Target, a polyketide cyclase from Actinomycetota: MGTVRRFGFIECDADTVWAFVGAPERLHEWFPITSCRVEGNKRWIVLAAGITFEEDIVTLDHDLRRFQYKIVNNPLITFHLGTVDVIPDGPNRCLLMYSTDMEPEVLALPIGGAAGVGIAKVKEMFDRK

Starting design, a 63-residue minibinder: GPLERAEEALREVERRFRYYFERAFADPDADPDEVLRHFDFFIAAFFAIRFRIRRLRRERAAQ

The predicted pose of the binder on its target:
Amino acid sequence: MGTVRRFGFIECDADTVWAFVGAPERLHEWFPITSCRVEGNKRWIVLAAGITFEEDIVTLDHDLRRFQYKIVNNPLITFHLGTVDVIPDGPNRCLLMYSTDMEPEVLALPIGGAAGVGIAKVKEMFDRK
Amino acid sequence: GPLERAEEALREVERRFRYYFERAFADPDADPDEVLRHFDFFIAAFFAIRFRIRRLRRERAAQ
């Protein structure tokens, strides 16, 4: 089991950040993918190399500000759970966390790399100047 | 043969990119564009080789 966790403080209130990162259909606006489509509890993403992942949305909890998803119907991925959390840190700041648990284990690393870039993008978009 | 060569290529790709990403995670100054290029390249290479291995195994089993 590979596990990776990336995080960053965003100089913005938790609800504003959550309204963005907790919208599964908006992933391409901050995570480096080509396209993203949501229908019901399913999400399809297309990566820059043309690789497509089909995902189940398994947790979308607006009280916890937690989003979890799983890659499904891929014979080369035997386990996956992605987790995005937004945790308040006072009225004007929050912690954005993005973790991946995965088999094959080595895939957690590049996904964690992309998550770190995505968190930096959210900081750029939402940090007060 | 082709299957064994593909399996060795996969191990090499995994080793090289594990080395890169572990260092990048520890580096607060890691260049995000370089991280993204490694992400894209690794994902494409990993899946291409793994699908090739899967096909070669099926072909061997069918013979």
């Amino acid at each position: 089991m590979g596990t990776v966790r990336r995080f960053g403080f965003i100089e913005c209130d938790a609800d504003t950040v959550w309204a963005f990162v907790g919208a599964p259909e908006r992933l391409h606006e901050w995570f480096p993918i080509t396209s993203c489509r949501v229908e019901g509890n399913k999400r399809w993403i297309v990566l820059a190399a043309g690789i497509t992942f089909e995902e189940d949305i398994v947790t979308l909890d607006h009280d916890l500000r937690r989003f979890q998803y799983k890659i499904v119907n891929n014979p080369l991925i035997t386990f996956h759970l992605g987790t995005v959390d937004v945790i308040p840190d006072g009225p004007n700041r929050c912690l954005l966390m993005y973790s991946t648990d995965m088999e094959p284990e080595v895939l957690a690393l590049p996904i964690g790399g992309a998550a770190g870039v995505g968190i930096a993008k959210v900081k750029e978009m939402f940090d007060r100047k | 043969g082709p299957l064994e060569r593909a399996e060795e290529a996969l191990r090499e790709v995994e080793r090289r990119f594990r080395y890169y990403f572990e260092r990048a995670f520890a580096d607060p100054d890691a260049d995000p564009d370089e991280v993204l290029r490694h992400f894209d390249f690794f994902i494409a290479a990993f899946f291409a080789i793994r699908f090739r291995i899967r096909r070669l195994r099926r072909e061997r089993a069918a013979q």

The site was a largely hydrophobic surface centered on the target helix running from Val106 to Ala120. The binder's first helix lay along Val106, Leu109 and Pro110 and reached the strand carrying Val4 and Arg6. Its second helix stretched from target Pro32 and Val117 to a patch formed by strand residues Ile51 and Phe53 and loop residues Leu76 and Ile77. All structures and binding effects here were computed, and none was tested experimentally.

## Mutant 1: F47M/R50F/F51R

The triple mutant F47M/R50F/F51R ranked worse than the start, which remained the working design. On the binder's second helix, Phe47 had sat against target Ile51, Phe53, Leu76, Ile77 and Leu107, while Arg50 and Phe51 both met Leu76. The mutant could not be placed reliably. Losing the ring at 47 or moving a charge along this greasy patch may have been responsible.

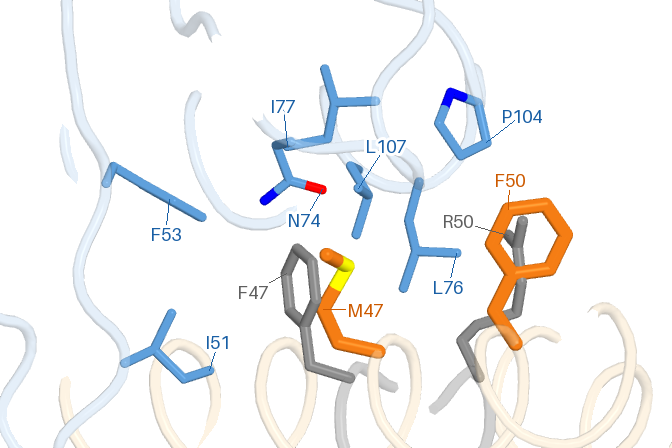
F47M and R50F are shown near target Ile51, Phe53 and Leu76, with old side chains in gray, new ones in orange and target residues in blue. Each close-up shows one of several predicted models, with close polar atoms joined by dashes; the text follows the consensus of the predictions, so the two can differ.

## Mutant 2: F25T/F39V

Predicted affinity was far lower for F25T/F39V. Binder Phe25 had covered target Gly112 and Gly113 and touched Val4, Arg6 and Leu109, while binder Phe39 had rested on Pro110, Ile111 and Ala114. No dependable complex emerged. Glycine and alanine leave low spots on a helix surface, and the short, branched replacements probably could not reach into them.

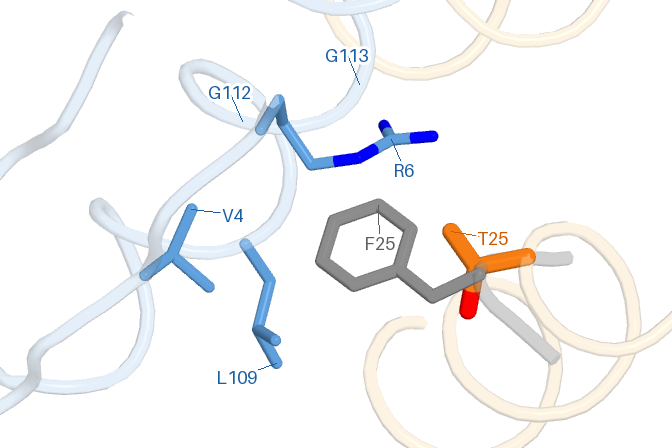
F25T is overlaid on the earlier pose beside target Val4, Arg6, Leu109, Gly112 and Gly113.

## Mutant 3: R18Y

R18Y alone made the design much less likely to bind, by the model. Arg18, on the binder's first helix, had leaned on target Leu109. Arginine has a flexible hydrocarbon stem that can lie against a leucine, and a rigid ring may have fitted less easily, although the tyrosine's position was uncertain.

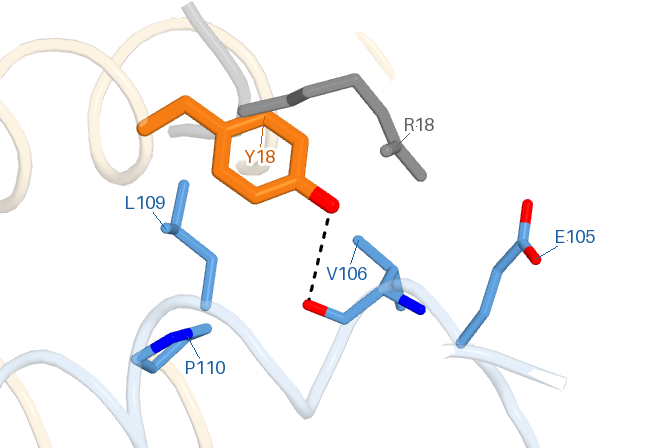
R18Y is shown with target Glu105, Val106, Leu109 and Pro110.

## Mutant 4: D40E/F47N

D40E/F47N was expected to be a much weaker binder. Binder Asp40 had only grazed target Ala48, whereas Phe47 had occupied the patch around target Ile51 and Phe53. I suspected the small, polar asparagine, a poor partner for those side chains, but there was no trustworthy pose and neither mutation was tried alone.

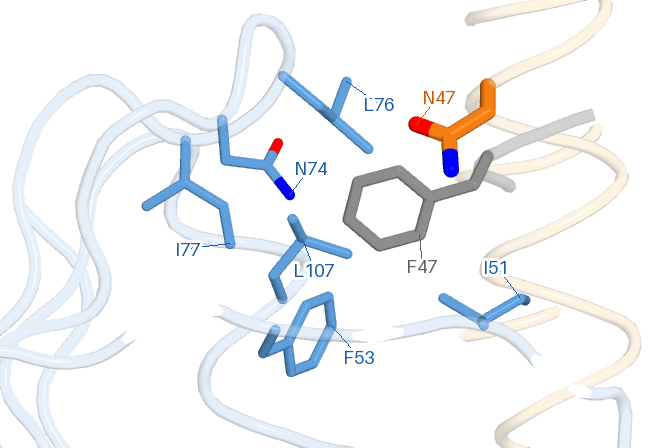
F47N is shown among target Ile51, Phe53, Leu76, Ile77 and Leu107.

## Mutant 5: F21M

F21M was predicted to be very harmful. Phe21, on the first helix, had lain against target Leu109 and Pro110, and the model found no convincing arrangement without it. Since methionine is also hydrophobic, shape probably mattered: a flat aromatic face stacks well on a proline ring.

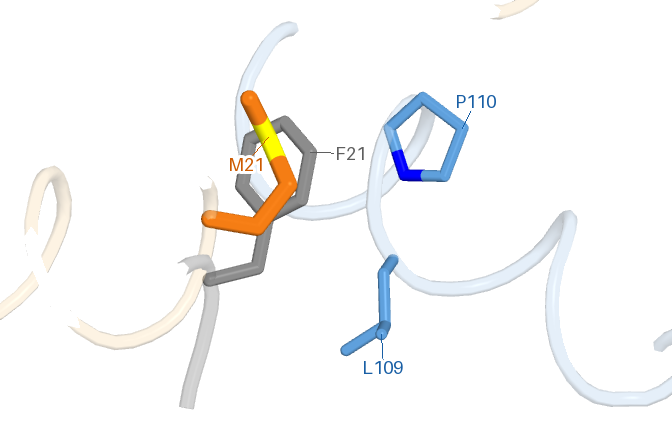
F21M is shown beside target Leu109 and Pro110.

## Mutant 6: P28G/F42Y

P28G/F42Y ranked far worse than the working design. Pro28, in the binder's loop, had made no lasting target contact, while Phe42 on the second helix had met target Val106 and Pro110. Glycine could have loosened the loop, or the new hydroxyl could have been buried without a partner. The uncertain pose left both possibilities open.

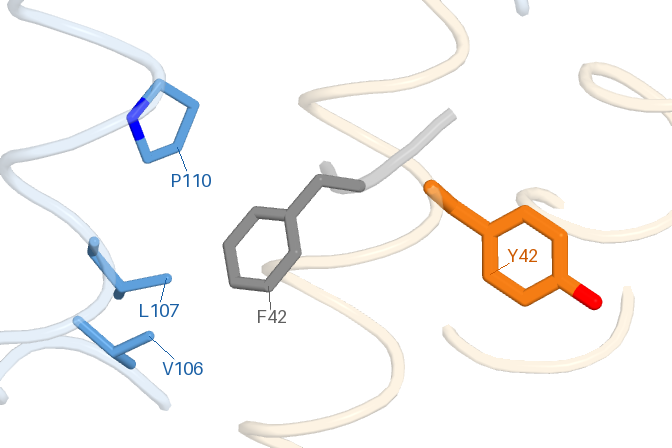
F42Y is shown with target Val106, Leu107 and Pro110.

## Mutant 7: I43G

With I43G, predicted affinity fell sharply. Binder Ile43 had touched target Pro110 from the middle of the second helix, and the mutant had no well-defined placement. Glycine removes the side chain and tends to destabilize a helix, so both packing and fold may have suffered.

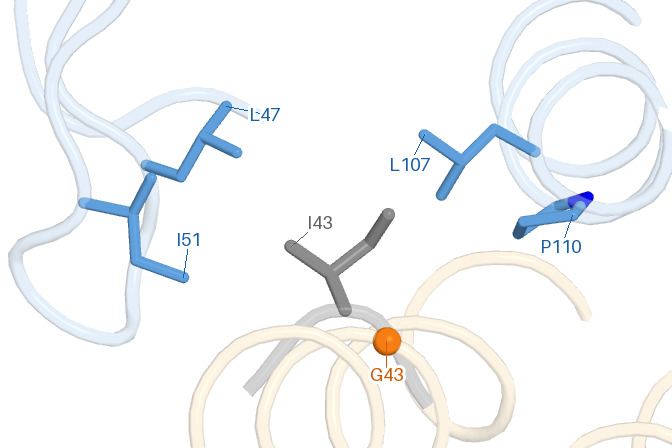
I43G is overlaid on the earlier pose near target Leu47, Ile51, Leu107 and Pro110.

## Mutant 8: E14F/R18L

The model rated E14F/R18L much less likely to bind. On the first helix, Glu14 had contacted target Val106 and Arg18 had contacted Leu109. Hydrophobic replacements would seem to suit such partners, so the old contacts did not explain the result, and the new ones could not be read reliably.

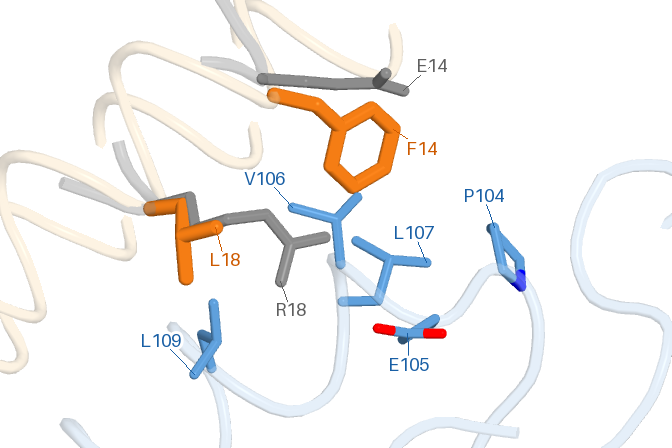
E14F and R18L are overlaid on the earlier pose beside target Pro104, Val106 and Leu109.

## Mutant 9: R18Y/F42D

R18Y/F42D ranked worse, so the start was still the working design. Binder Arg18 had met target Leu109, and binder Phe42 had covered Val106 and Pro110, an unpromising place for a carboxylate. Oddly, the setback was milder than with R18Y alone, and there was no credible pose to show why.

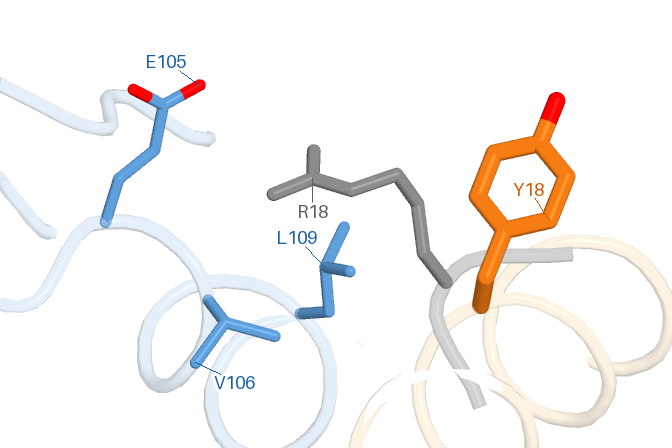
R18Y is shown near target Glu105, Val106 and Leu109.

## Mutant 10: F46W

F46W was expected to be a much stronger binder and became the working design. Phe46, on the second helix, had contacted target Pro104, Val106 and Leu107. Tryptophan kept those partners and also reached Leu76, suggesting that the larger indole bridged the gap between the target's helix and the neighboring loop.

The surrounding interface shifted too. Binder Asp40 settled against target Ala48 and binder Phe42 picked up Leu107, while binder Arg18, Ile43 and Phe47 drew away from target Leu109, Pro110 and Leu107, respectively.

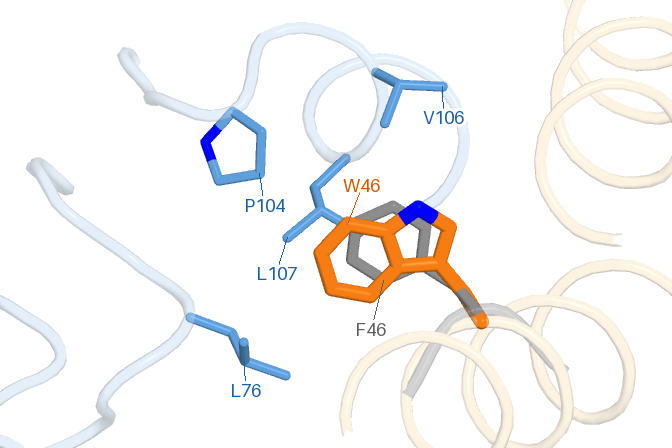
F46W is shown with target Leu76, Pro104, Val106 and Leu107.

## Mutant 11: L36A/I43M

Added to F46W, the pair L36A/I43M was predicted to be helpful and was carried forward. Binder Ile43 had by then only brushed target Leu47, Ile51 and Leu107, whereas the longer, unbranched methionine made solid contact with Leu47 and Phe53. At binder position 36, alanine kept target Val117 but gave up Pro32. Binder Phe39 now met that proline, and Phe47 regained target Leu107. Methionine's reach was a plausible cause, though the two mutations were not separated.

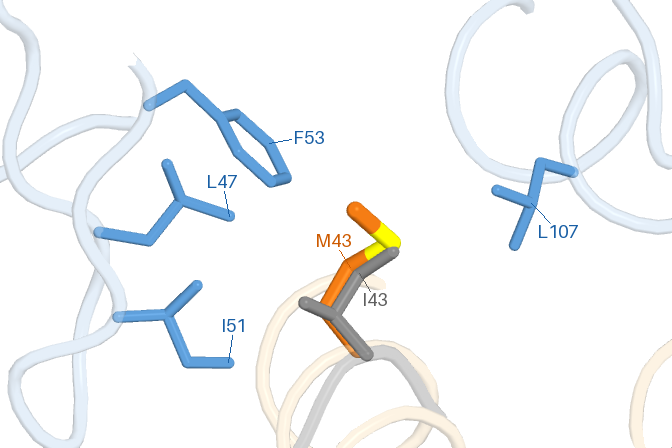
I43M is shown among target Leu47, Ile51, Phe53 and Leu107.

## Mutant 12: F17I/F39Y

F17I/F39Y had far lower predicted affinity than the working design and was set aside. Phe17, on the first helix, had no consistent target partner. Binder Phe39 had been surrounded by target Pro32, Leu47, Pro110, Ile111 and Ala114. The mutant could not be positioned with any certainty, and the old contacts did not establish a cause.

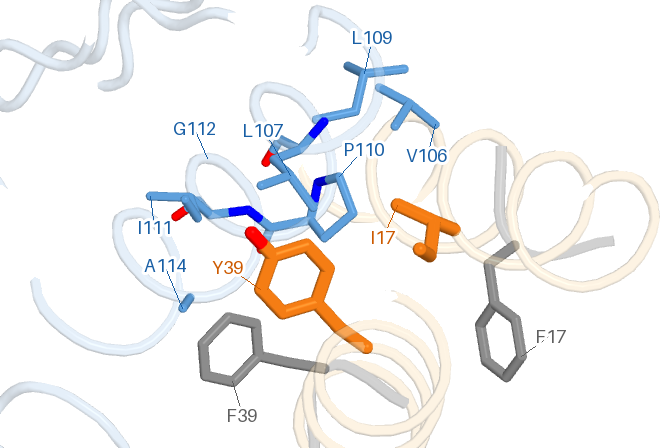
F17I and F39Y are overlaid on the earlier pose near target Val106, Leu109, Pro110, Ile111 and Ala114.

## Mutant 13: F17I/Y19R/F39Y

F17I/Y19R/F39Y ranked better than the working design and replaced it. Unlike Phe17, Ile17 engaged target Val106, Leu109 and Pro110, and Tyr39 kept the partners of Phe39 while adding target Phe31. Binder Arg18 came onto target Val106 and Leu109, and Met43 reached Pro110, while binder Phe42 lost Leu107 and Pro110.

Only Y19R distinguished this mutant from the previous one, so it made the difference in this background. Yet neither tyrosine nor arginine at 19 held a contact with the target. An indirect effect, perhaps on how the first helix sat, was possible, but the contacts did not reveal it.

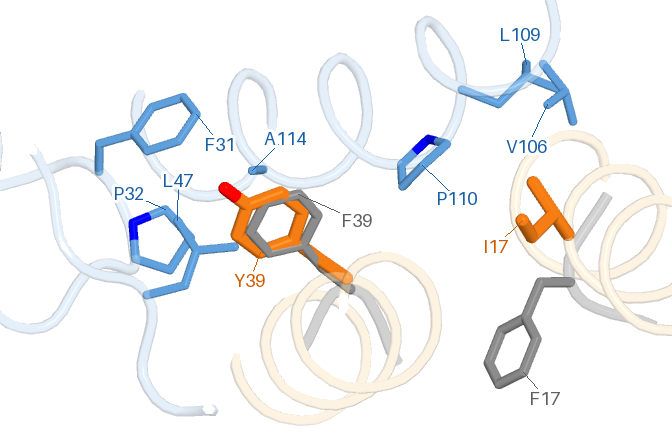
F17I and F39Y are shown with target Phe31, Pro32, Leu47, Val106, Leu109 and Pro110.

## Mutant 14: Y39W/D40Y

Y39W/D40Y left predicted affinity about the same and was not kept. Binder Trp39 retained the tyrosine's partners and added a hydrogen bond to the backbone of target Pro32. Where binder Asp40 had skimmed target Ala48 and Ala49, Tyr40 lay against Pro32, Leu47 and Ala48 and hydrogen-bonded to the backbone of Pro32 and Ile33.

Meanwhile, binder Ala36 and Met43 lost contacts they had by then made with target Pro32 and Ile111, respectively. Those losses, or the cost of stripping water from polar groups, may have offset the new bonds.

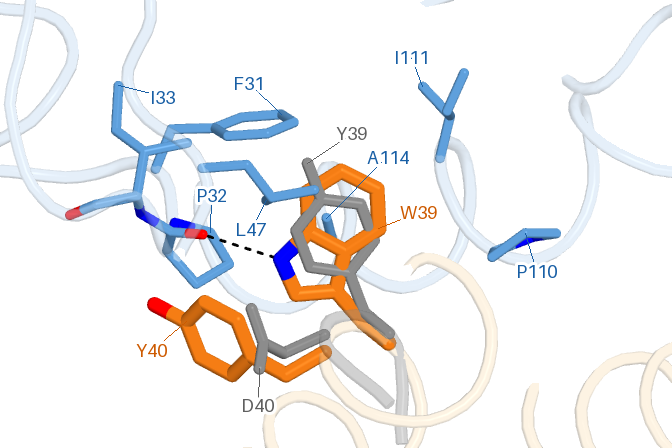
Y39W and D40Y are shown beside target Phe31, Pro32, Ile33 and Leu47.

## Mutant 15: F25M

F25M was predicted to be harmless but offered no clear gain, so Phe25 stayed. Methionine met the same target residues, Val4, Arg6, Leu109, Gly112 and Gly113, and binder Glu22 gained a contact with Leu109. In contrast to position 21, this position seemed to need hydrophobic reach more than a ring.

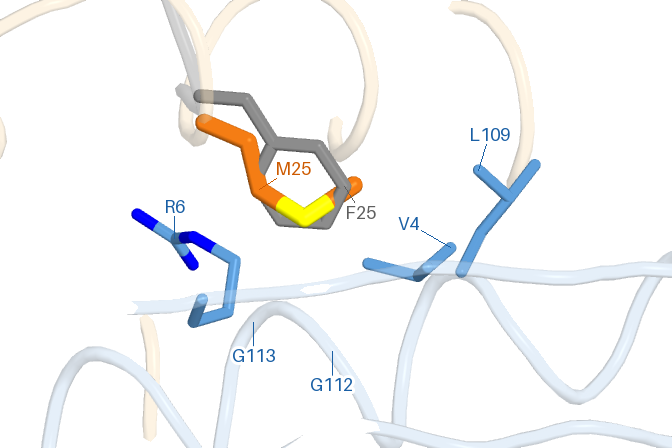
F25M is shown with target Val4, Arg6, Leu109, Gly112 and Gly113.

## Mutant 16: A36V

A36V ranked about level with the working design, which kept its alanine. Both side chains touched target Pro32 and Val117 from the binder's second helix. Valine's extra methyl groups found no new partner, suggesting a position with some spare room but little to gain from filling it.

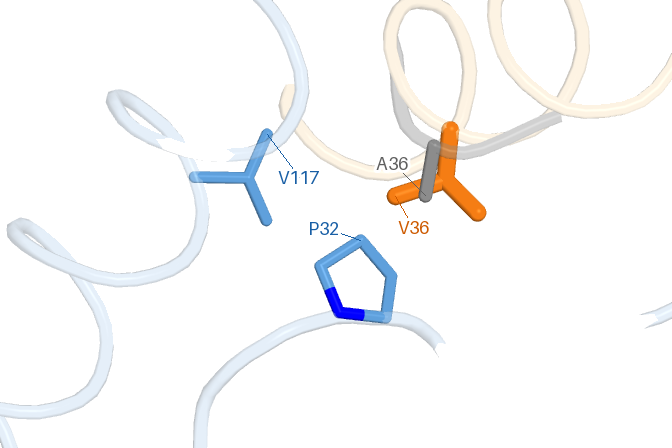
A36V is shown beside target Pro32 and Val117.

## Mutant 17: W46V

W46V made binding much less likely, by the model, and was dropped. Binder Trp46 had spanned target Leu76, Pro104, Val106 and Leu107, and with valine no reliable complex was obtained. Together with F46W, this suggested that the spot favored a broad side chain able to reach both loop and helix.

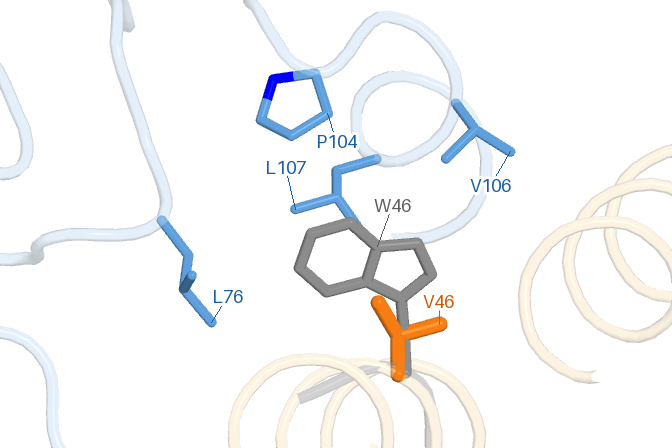
W46V is overlaid on the earlier pose near target Leu76, Pro104, Val106 and Leu107.

## The final design

The best design overall was mutant 13, which carried F17I/Y19R/L36A/F39Y/I43M/F46W relative to the start. It ranked far better than the start, and its interface was modeled with confidence.

Final sequence: GPLERAEEALREVERRIRRYFERAFADPDADPDEVARHYDFFMAAWFAIRFRIRRLRRERAAQ

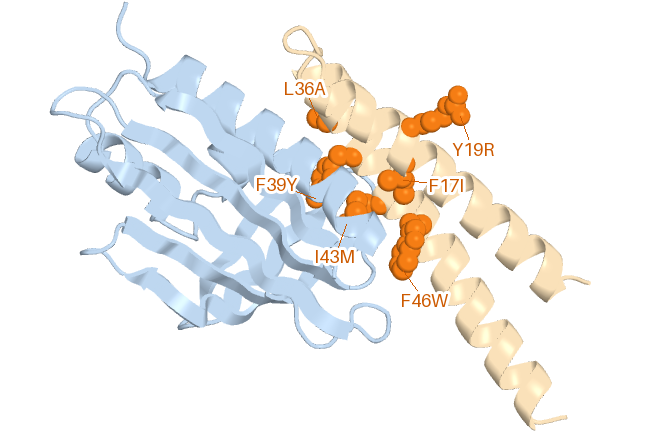
The whole final complex is shown with the target in pale blue, the binder in pale orange and the side chains that differ from the start as orange spheres.

## What the predictions favored

The predictions favored large hydrophobic side chains on both flanks of the target's Val106 to Ala120 helix. The clearest preference was for tryptophan at binder position 46, between target Leu76 and Pro104, Val106 and Leu107. Nearby, the favored designs had Phe47 against target Ile51 and Phe53, Met43 reaching target Leu47 and Phe53, and an aromatic residue at 39 between target Pro32 and Ala114, although support for those choices came from combined mutations.

On the binder's first helix, the model preferred phenylalanine to methionine at 21, over target Leu109 and Pro110, and accepted either at 25, over the target's glycines. Ile17 and Tyr39 were favored together only when Arg19 accompanied them. Alanine and valine served about equally at binder position 36.

The predictions argued against shrinking binder positions 43 and 46, and against tyrosine at 18. Combinations that put short side chains at 25 and 39, polar ones at 42 or 47, or hydrophobic ones at both 14 and 18 also fared poorly. Extra hydrogen bonds to the target's Pro32 loop brought no net predicted gain, so what this surface seemed to reward most was nonpolar packing of suitable shape and reach.